# Mutating a minibinder against a nucleotidyl transferase domain

The binder covered a patch of helix, strand and loop, where aromatic and aliphatic side chains lay among charged ones. That surface belonged to a polymerase nucleotidyl transferase domain-containing protein from unclassified Deltaproteobacteria.

Target sequence: MRRMKLEKNVQKLLRVLKKEYHPEKIILFGSLPTGRVTPSSDVDLCIVKKNIPKRYWDRVKELAPILSENTDVGVDYVIWTPEEFNKELSENNFLKEEILKKGKILYECTV

Starting binder: MTERERVDALRREGSRRVEEFWANPAARTEASARVIESLAEQLSDAVYDLGGGPDDRMAVQQLSVYALRAWREVTR

Predicted starting complex, target first:
Amino acid sequence: MRRMKLEKNVQKLLRVLKKEYHPEKIILFGSLPTGRVTPSSDVDLCIVKKNIPKRYWDRVKELAPILSENTDVGVDYVIWTPEEFNKELSENNFLKEEILKKGKILYECTV
Amino acid sequence: MTERERVDALRREGSRRVEEFWANPAARTEASARVIESLAEQLSDAVYDLGGGPDDRMAVQQLSVYALRAWREVTR
């Protein structure tokens, strides 16, 4: 797996998510922004969006069709409300390091 | 069975099924992928009802991703 393939998929995902899902924030994390890309590396996204279902699996069912039709690599993601984003990162130092310190904001609708 | 015990059991079974799915090509079937999806849904519900901690929520997120990958593998 090549870094360029992952980058192409990230750009396509960014366009599709903005067009069809309308999140407030998208953060790329994991192997790509840290340079630890291997042949089996996947895209890791933190997606922040208001007004999503309370049960996590219902969020996954909502997003899955959009992602599956627009990539040819694996995509790992977390989907949080803005409030959950703050809570999850305050309660998990590994995620805080990976997403806030090492991650790259691809899109943020406020600012 | 307590809510904590149910969450722990679902986490273990989810992990076991995902590991088998990828370790054994014969296990890569729609039926196996649907079981993993069912476990992801059950774990999501159980953790929601428990009000679980960060490790529990991470397990829901991880199993959910693995369920989607398994389904993609068998429907490609």
């Amino acid at each position: 797996m090549r870094r360029m393939k992952l980058e192409k998929n990230v750009q396509k995902l960014l366009r599709v998510l903005k067009k069809e899902y309308h999140p407030e924030k998208i953060i790329l994390f994991g192997s790509l922004p840290t340079g630890r890309v291997t042949p089996s590396s996947d895209v890791d996204l933190c997606i922040v969006k208001k007004n999503i279902p309370k049960r996590y699996w219902d969020r996954v069912k909502e997003l899955a069709p959009i992602l599956s039709e627009n990539t040819d690599v694996g995509v790992d993601y977390v989907i949080w409300t803005p409030e959950e984003f703050n809570k999850e990162l305050s309660e998990n130092n590994f995620l805080k390091e990976e997403i806030l310190k090492k991650g790259k904001i691809l899109y943020e609708c406020t600012v | 069975m307590t809510e904590r015990e149910r969450v722990d059991a679902l986490r273990r079974e989810g992990s076991r099924r995902v590991e088998e799915f990828w370790a054994n090509p014969a296990a890569r079937t729609e039926a196996s992928a649907r079981v993993i999806e069912s476990l992801a849904e059950q774990l999501s519900d159980a953790v929601y009802d428990l009000g679980g901690g960060p490790d529990d929520r991470m397990a829901v997120q991880q199993l959910s991703v693995y369920a989607l990958r398994a389904w993609r593998e068998v429907t490609r």

The 76-residue minibinder faced the target with its second and third helices. All structures and binding effects described here came from prediction, and none was measured at the bench.

## Design 1: D45I and R57Y

Binder D45, in helix 2, formed a salt bridge with target R55, while binder R57, in helix 3, bridged to target E88 and E91. Logged D45I with R57Y: predicted affinity worsened sharply against the starting design. No reliable binding pose emerged. Removing both charges probably cost the salt bridges, though neither mutation could be blamed individually.

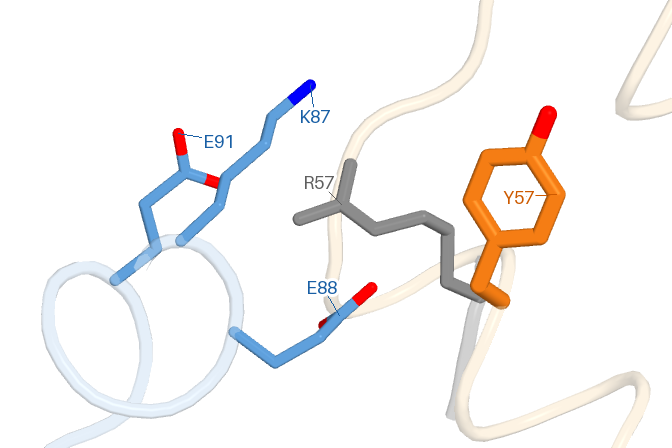
R57Y near target K87, E88 and E91, laid onto the earlier design's pose, with the old side chain gray, the new one orange and target residues blue. Each close-up shows one of several predicted models, with close polar atoms joined by dashes; some don't hold up in repeat predictions, and the text doesn't count them.

## Design 2: A40G

Binder A40, in helix 2, rested against target W57. In silico, the A40G variant's affinity declined steeply relative to the running best. Its placement on the target was uncertain. Glycine removes the methyl group that met the tryptophan and also favors helices less, and either could have mattered.

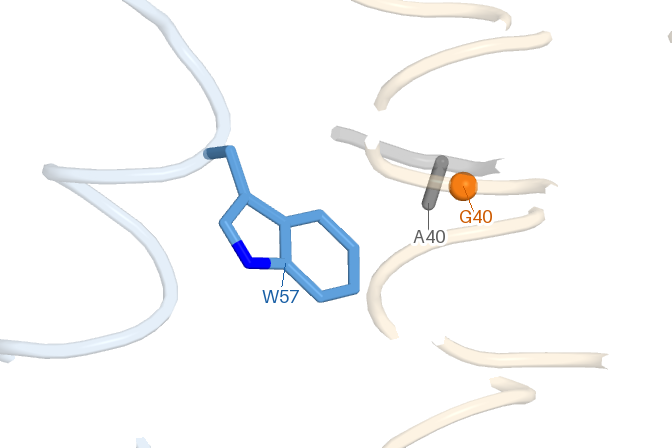
A40G beside target W57.

## Design 3: E37D

Binder E37 lay against target W57, one helical turn from binder A40. Put simply, E37D was predicted to make the binder stick much less tightly. Aspartate still touched the ring, but binder V65, L68 and R72 lost contacts with target D76, V60 and T71, respectively. The shorter side chain may have brought its charge too near the ring and shifted the binder.

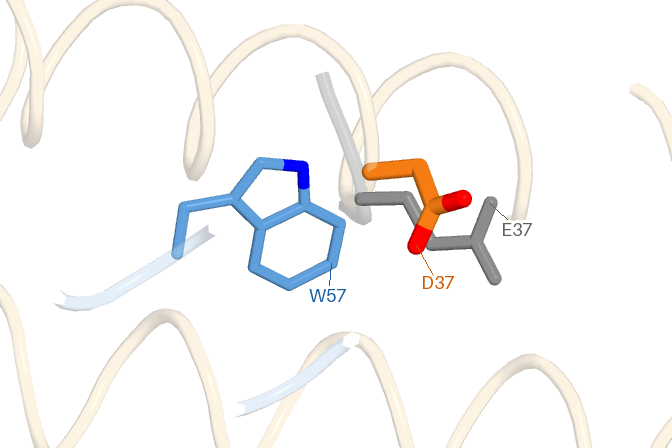
E37D beside target W57.

## Design 4: R57K

Binder R57 leaned on target E88 and paired with both that glutamate and target E91. Computed scoring placed R57K far below the running best. The prediction gave no dependable pose. Lysine kept the positive charge, so arginine's reach and broad guanidinium group were probably what suited the two carboxylates.

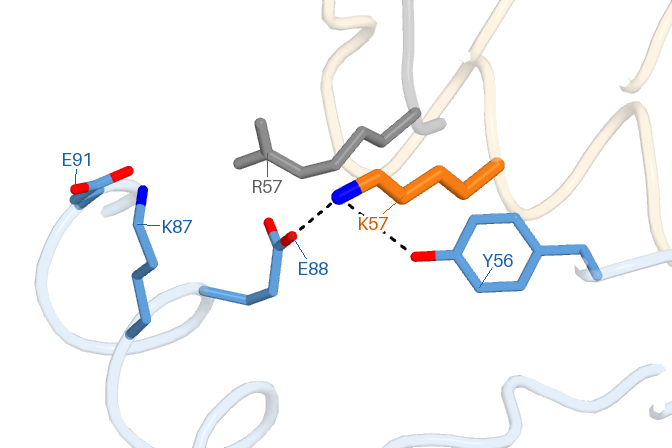
R57K with target Y56, K87, E88 and E91.

## Design 5: A67G and R72L

In helix 3, binder A67 touched target W57, and binder R72 hydrogen-bonded to target T71 and the backbone of target V73. For the A67G and R72L variant, predicted affinity declined. Glycine made no lasting contact, leucine settled against target S68, and binder V65 left target D76. Either the missing methyl or the missing hydrogen bonds could have accounted for the drop.

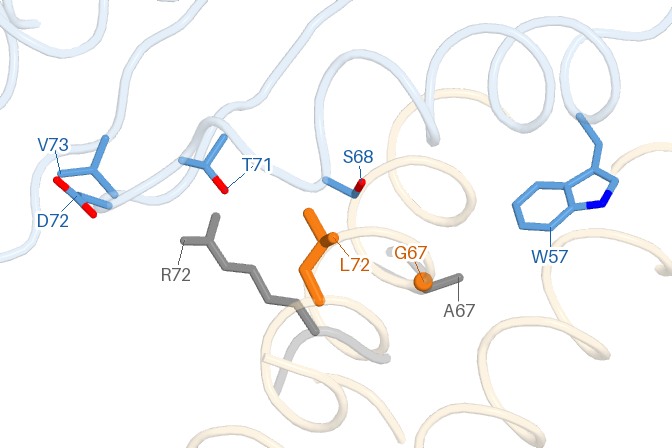
R72L and A67G with target W57, S68, T71, D72 and V73.

## Design 6: E37H and A40L

Binder E37 and A40 both lay against target W57. Under E37H and A40L, modelled affinity moved far downward. The complex could not be placed with confidence. Leucine may have crowded a space that fitted alanine, or histidine may have sat poorly on the ring; the pair did not separate these explanations.

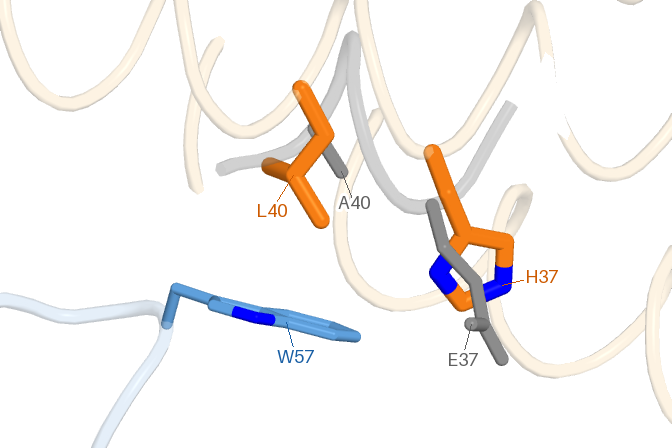
E37H and A40L beside target W57.

## Design 7: S44A

Binder S44, in helix 2, touched target W57 and hydrogen-bonded to the backbone of target Y56 and W57. Logged S44A: predicted affinity worsened greatly. No trustworthy pose remained. Since alanine is serine without its hydroxyl, those backbone hydrogen bonds likely helped fix the helix in place.

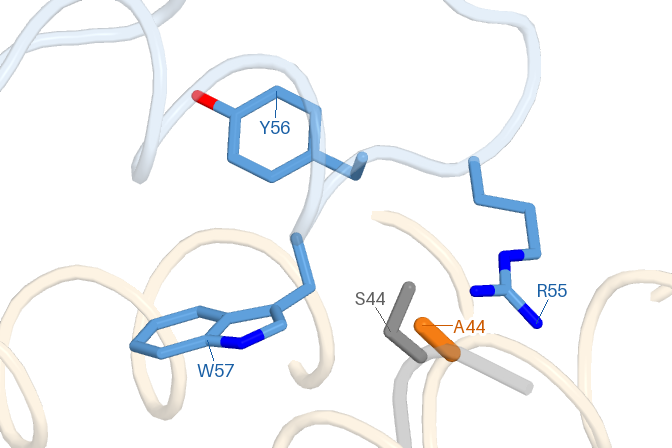
S44A with target R55, Y56 and W57.

## Design 8: P54N and R72E

Binder P54, in helix 3, only grazed target E91, while binder R72 hydrogen-bonded to target T71 and V73. In silico, affinity with P54N and R72E fell far below that of the running best. The binding arrangement was unresolved. Glutamate cannot donate arginine's hydrogen bonds and may have been repelled by nearby target D72, though losing the rigid proline could also have been responsible.

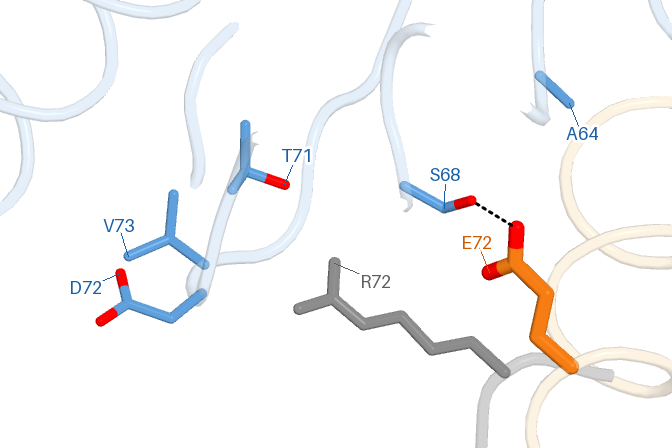
R72E with target A64, S68, T71, D72 and V73.

## Design 9: Q61R

Binder Q61, in helix 3, lay against target Y56 and V78. Put simply, Q61R was predicted to make the binder stick more tightly, and it became the running best. Arginine kept those contacts, reached target W80 and formed a salt bridge with target E88. Its long chain apparently suited a hydrophobic patch with an acid at the rim.

Elsewhere, binder D45 settled against target R55, and binder E41 drew near the like-charged target D58. Binder M58 left target L95, binder L68 left target A64, and binder R72 lost a hydrogen bond to target T71.

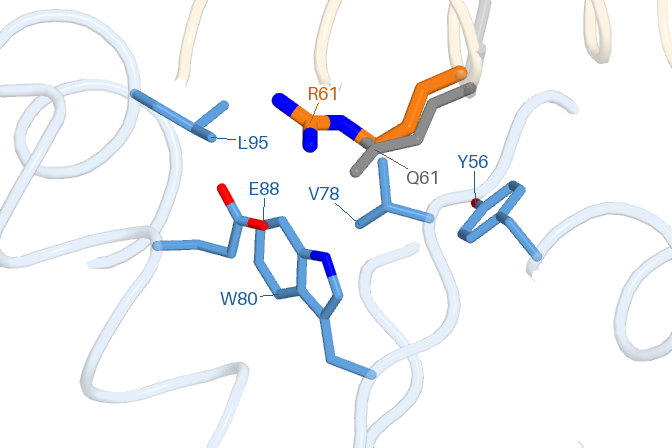
Q61R with target Y56, V78, W80, E88 and L95.

## Design 10: P54S

In the new running best, binder P54 rested on target E91. Computed scoring put P54S far below that design. No credible pose was found. Proline's ring may have supplied both a contact surface and a backbone restraint that serine lacked.

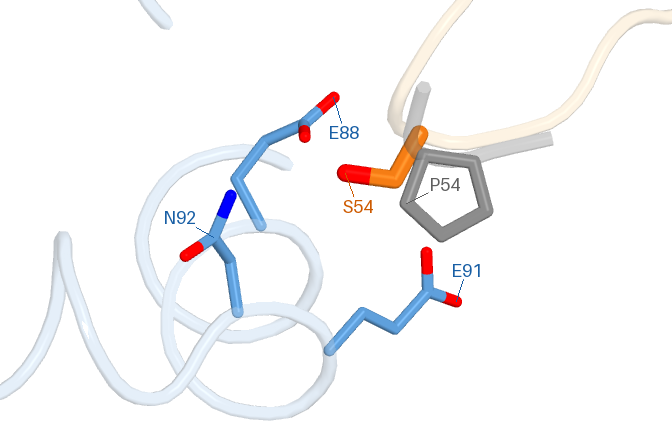
P54S with target E88, E91 and N92.

## Design 11: A27R

Binder A27 sat in a loop and had no consistent contact with the target. For the A27R variant, predicted affinity declined sharply. The binder's position became uncertain. The contacts did not explain this, although an effect on the binder's own fold was possible.

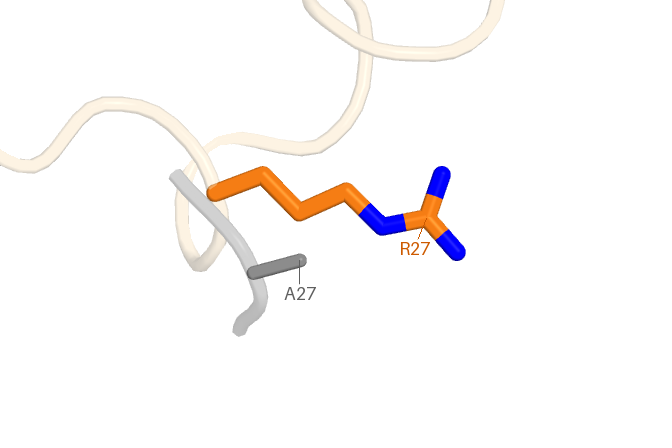
A27R, with no target residue close enough to be drawn.

## Design 12: P54S and V65I

Binder P54 touched target E91, and binder V65, further along helix 3, touched target D76. Under P54S and V65I, computed affinity moved steeply downward. Serine only brushed target E91, and isoleucine only brushed target D76 and Y77. Binder S44 also lost its hydrogen bond to target Y56. P54S had fared very poorly alone, making it the likelier cause.

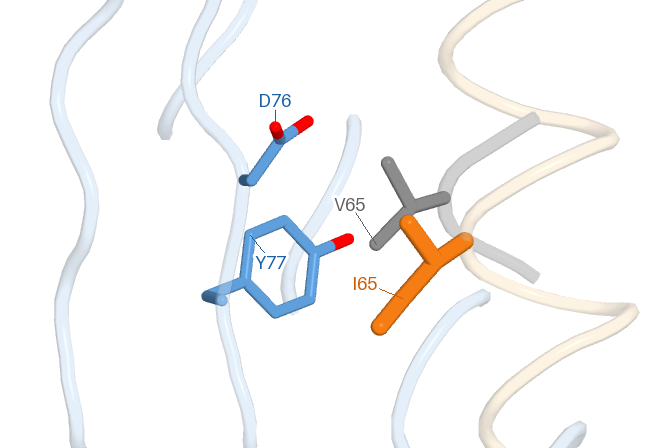
V65I beside target D76 and Y77.

## Design 13: M58A

Binder M58, in helix 3, made only glancing contact with target N92. Logged M58A: predicted affinity worsened markedly. Alanine held no contact, and binder S44, P54 and R61 lost their packing against target W57, E91 and W80, respectively. Methionine's bulk may have supported the seating of the helices more than its own light contact suggested.

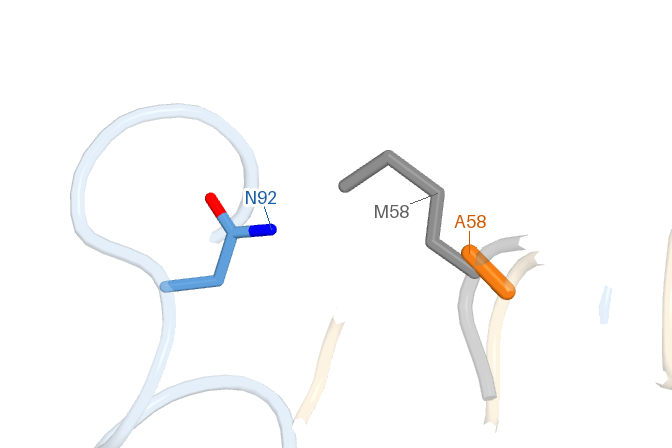
M58A near target N92.

## Design 14: E37M and V65I

Binder E37 lay on target W57, and binder V65 on target D76. In silico, affinity with E37M and V65I improved over the running best, and both mutations were carried forward alongside Q61R.

The new side chains kept the same partners. Binder R72 gained a hydrogen bond to the backbone of target V75 and a salt bridge with target D76, while binder D45 and R57 lost packing against target R55 and E88 but stayed ion-paired. Methionine plausibly offered the tryptophan a better nonpolar surface, and isoleucine may have filled more space at the strand. Neither was tried alone, so the credit stayed with the pair.

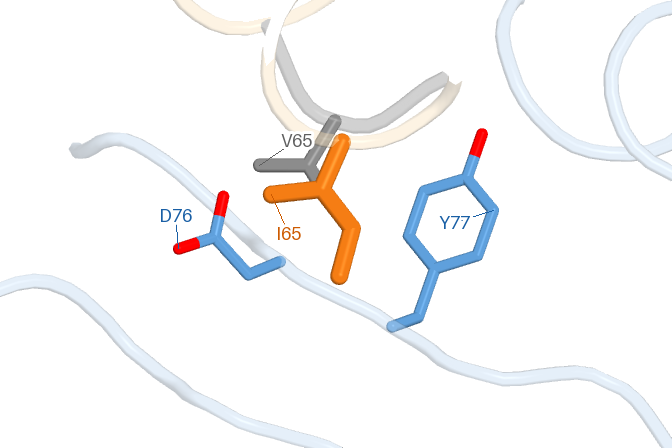
V65I with target D76 and Y77.

## Design 15: R57K

In the updated running best, binder R57 bridged to target E88 and E91 and lay near the like-charged target K87. Put simply, R57K was predicted to make the binder stick far less tightly. As in design 4, no dependable pose emerged. The same result in two backgrounds strengthened the inference that charge alone was insufficient here.

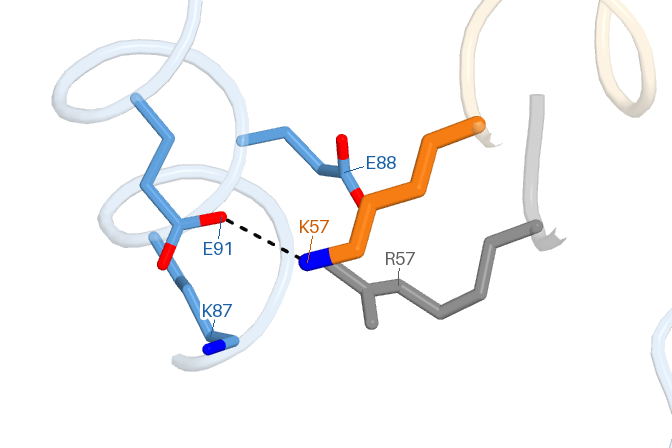
R57K with target K87, E88 and E91.

## Design 16: L68F

Binder L68, in helix 3, nestled against target V60 and Y77. Computed scoring placed L68F below the running best. Phenylalanine touched target W57, V60, K61 and A64 but no longer Y77. Binder I65 picked up target Y77, binder E41 switched its salt bridge from target K61 to R55, and binder S44 lost packing on target W57. The larger ring seemed to reach more of the target at the cost of displacing helix 2.

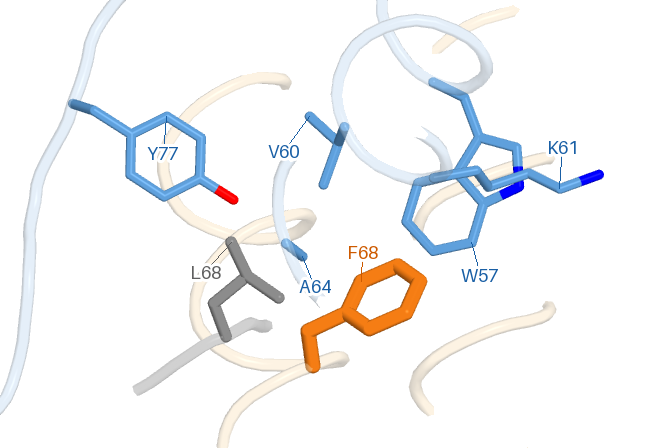
L68F with target W57, V60, K61, A64 and Y77.

## Design 17: D49G

Binder D49, in helix 2, shared target R55 with binder D45 as a salt-bridge partner. For the D49G variant, modelled affinity declined severely. Glycine made no lasting contact, binder E41 moved from target K61 to R55, and binder S44 lost its hydrogen bond to target Y56. The missing carboxylate, a more flexible helix or both could have loosened this region.

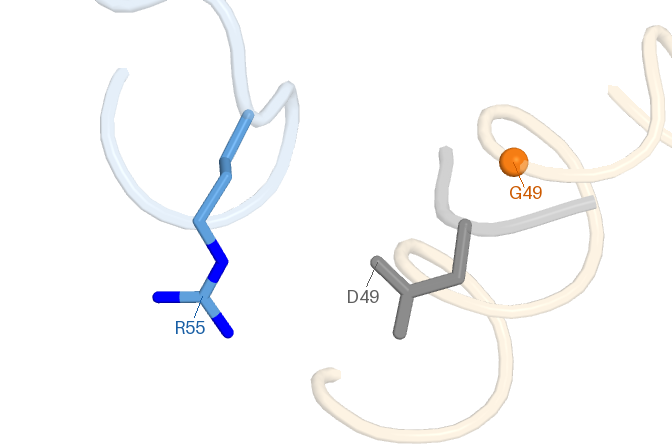
D49G near target R55.

## Design 18: D45R

Binder D45 was still ion-paired with target R55. Under D45R, predicted affinity moved far downward. No convincing pose was obtained. Reversing the charge probably turned attraction into repulsion. The loss of this acid in design 1 had pointed the same way, though a second mutation clouded that case.

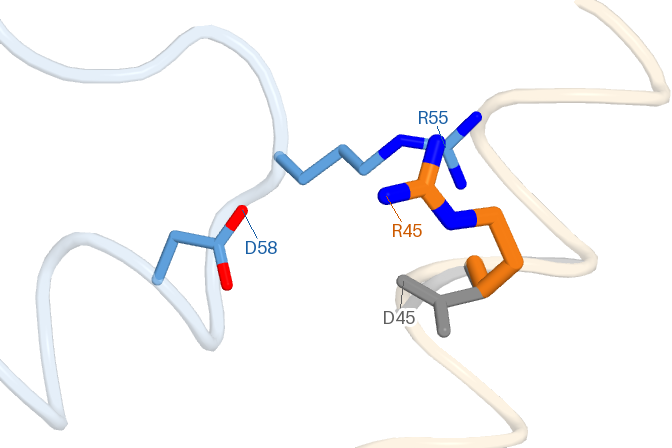
D45R near target R55 and D58, laid onto the earlier design's pose.

## Design 19: V35E

Binder V35, in helix 2, made no sustained contact with the target. Logged V35E: predicted affinity improved, and the mutation was kept. Glutamate also stayed clear of the target, so contacts did not explain the gain. Its greater preference for helices might have steadied the binder.

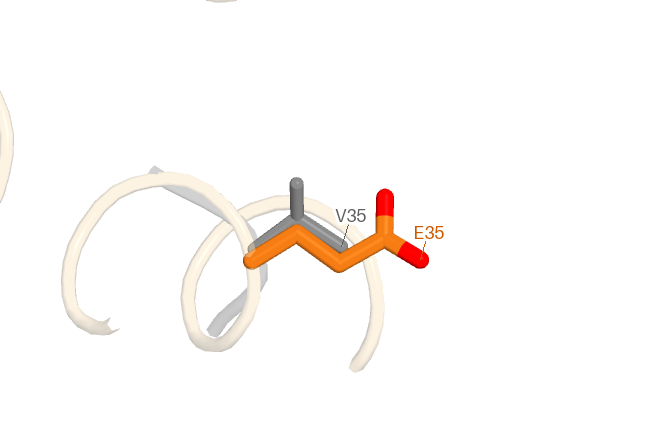
V35E, with no target residue close enough to be drawn.

## The overall best design

Design 19 was the best overall, carrying V35E, E37M, Q61R and V65I. Its predicted binding was far better than that of the starting design, and its interface was modelled with confidence.

Final binder: MTERERVDALRREGSRRVEEFWANPAARTEASAREIMSLAEQLSDAVYDLGGGPDDRMAVRQLSIYALRAWREVTR

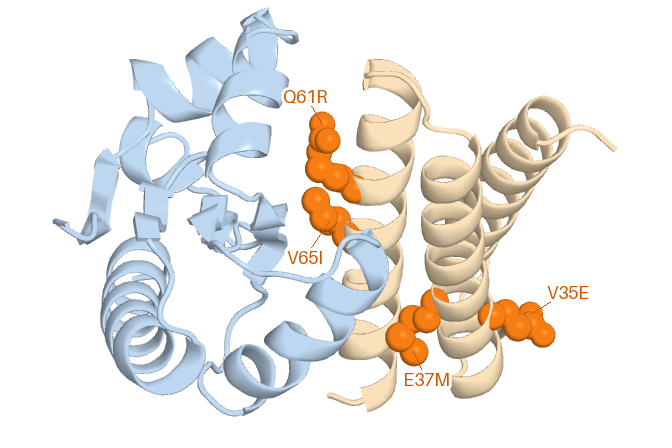
The whole final complex, with the target pale blue, the binder pale orange and the side chains that differ from the start as orange spheres.

## What the predictions favored

Around target W57, the predictions favored close-fitting binder side chains: alanine at 40 and probably 67, and a serine at 44 whose hydroxyl could reach the target backbone. Binder methionine 37 on that ring and isoleucine 65 against target D76 were favored as a pair. Binder leucine 68 suited target V60 and Y77 better than phenylalanine did.

The charged rim called for complementary partners. Binder aspartates 45 and 49 met target R55, and binder arginine 57 met target E88 and E91. Binder arginine 61 combined packing on target Y56, V78 and W80 with a salt bridge to target E88. Binder arginines 69 and 72 paired with target D76, though 69 was never varied and 72 changed only alongside other mutations.

The predictions disfavored glycine in the contacting helices, aspartate at binder position 37, lysine at 57 and charge reversal at 45. They also favored keeping binder P54, M58 and A27 and adopting E35, so residues with little or no target contact could not be assumed free to change.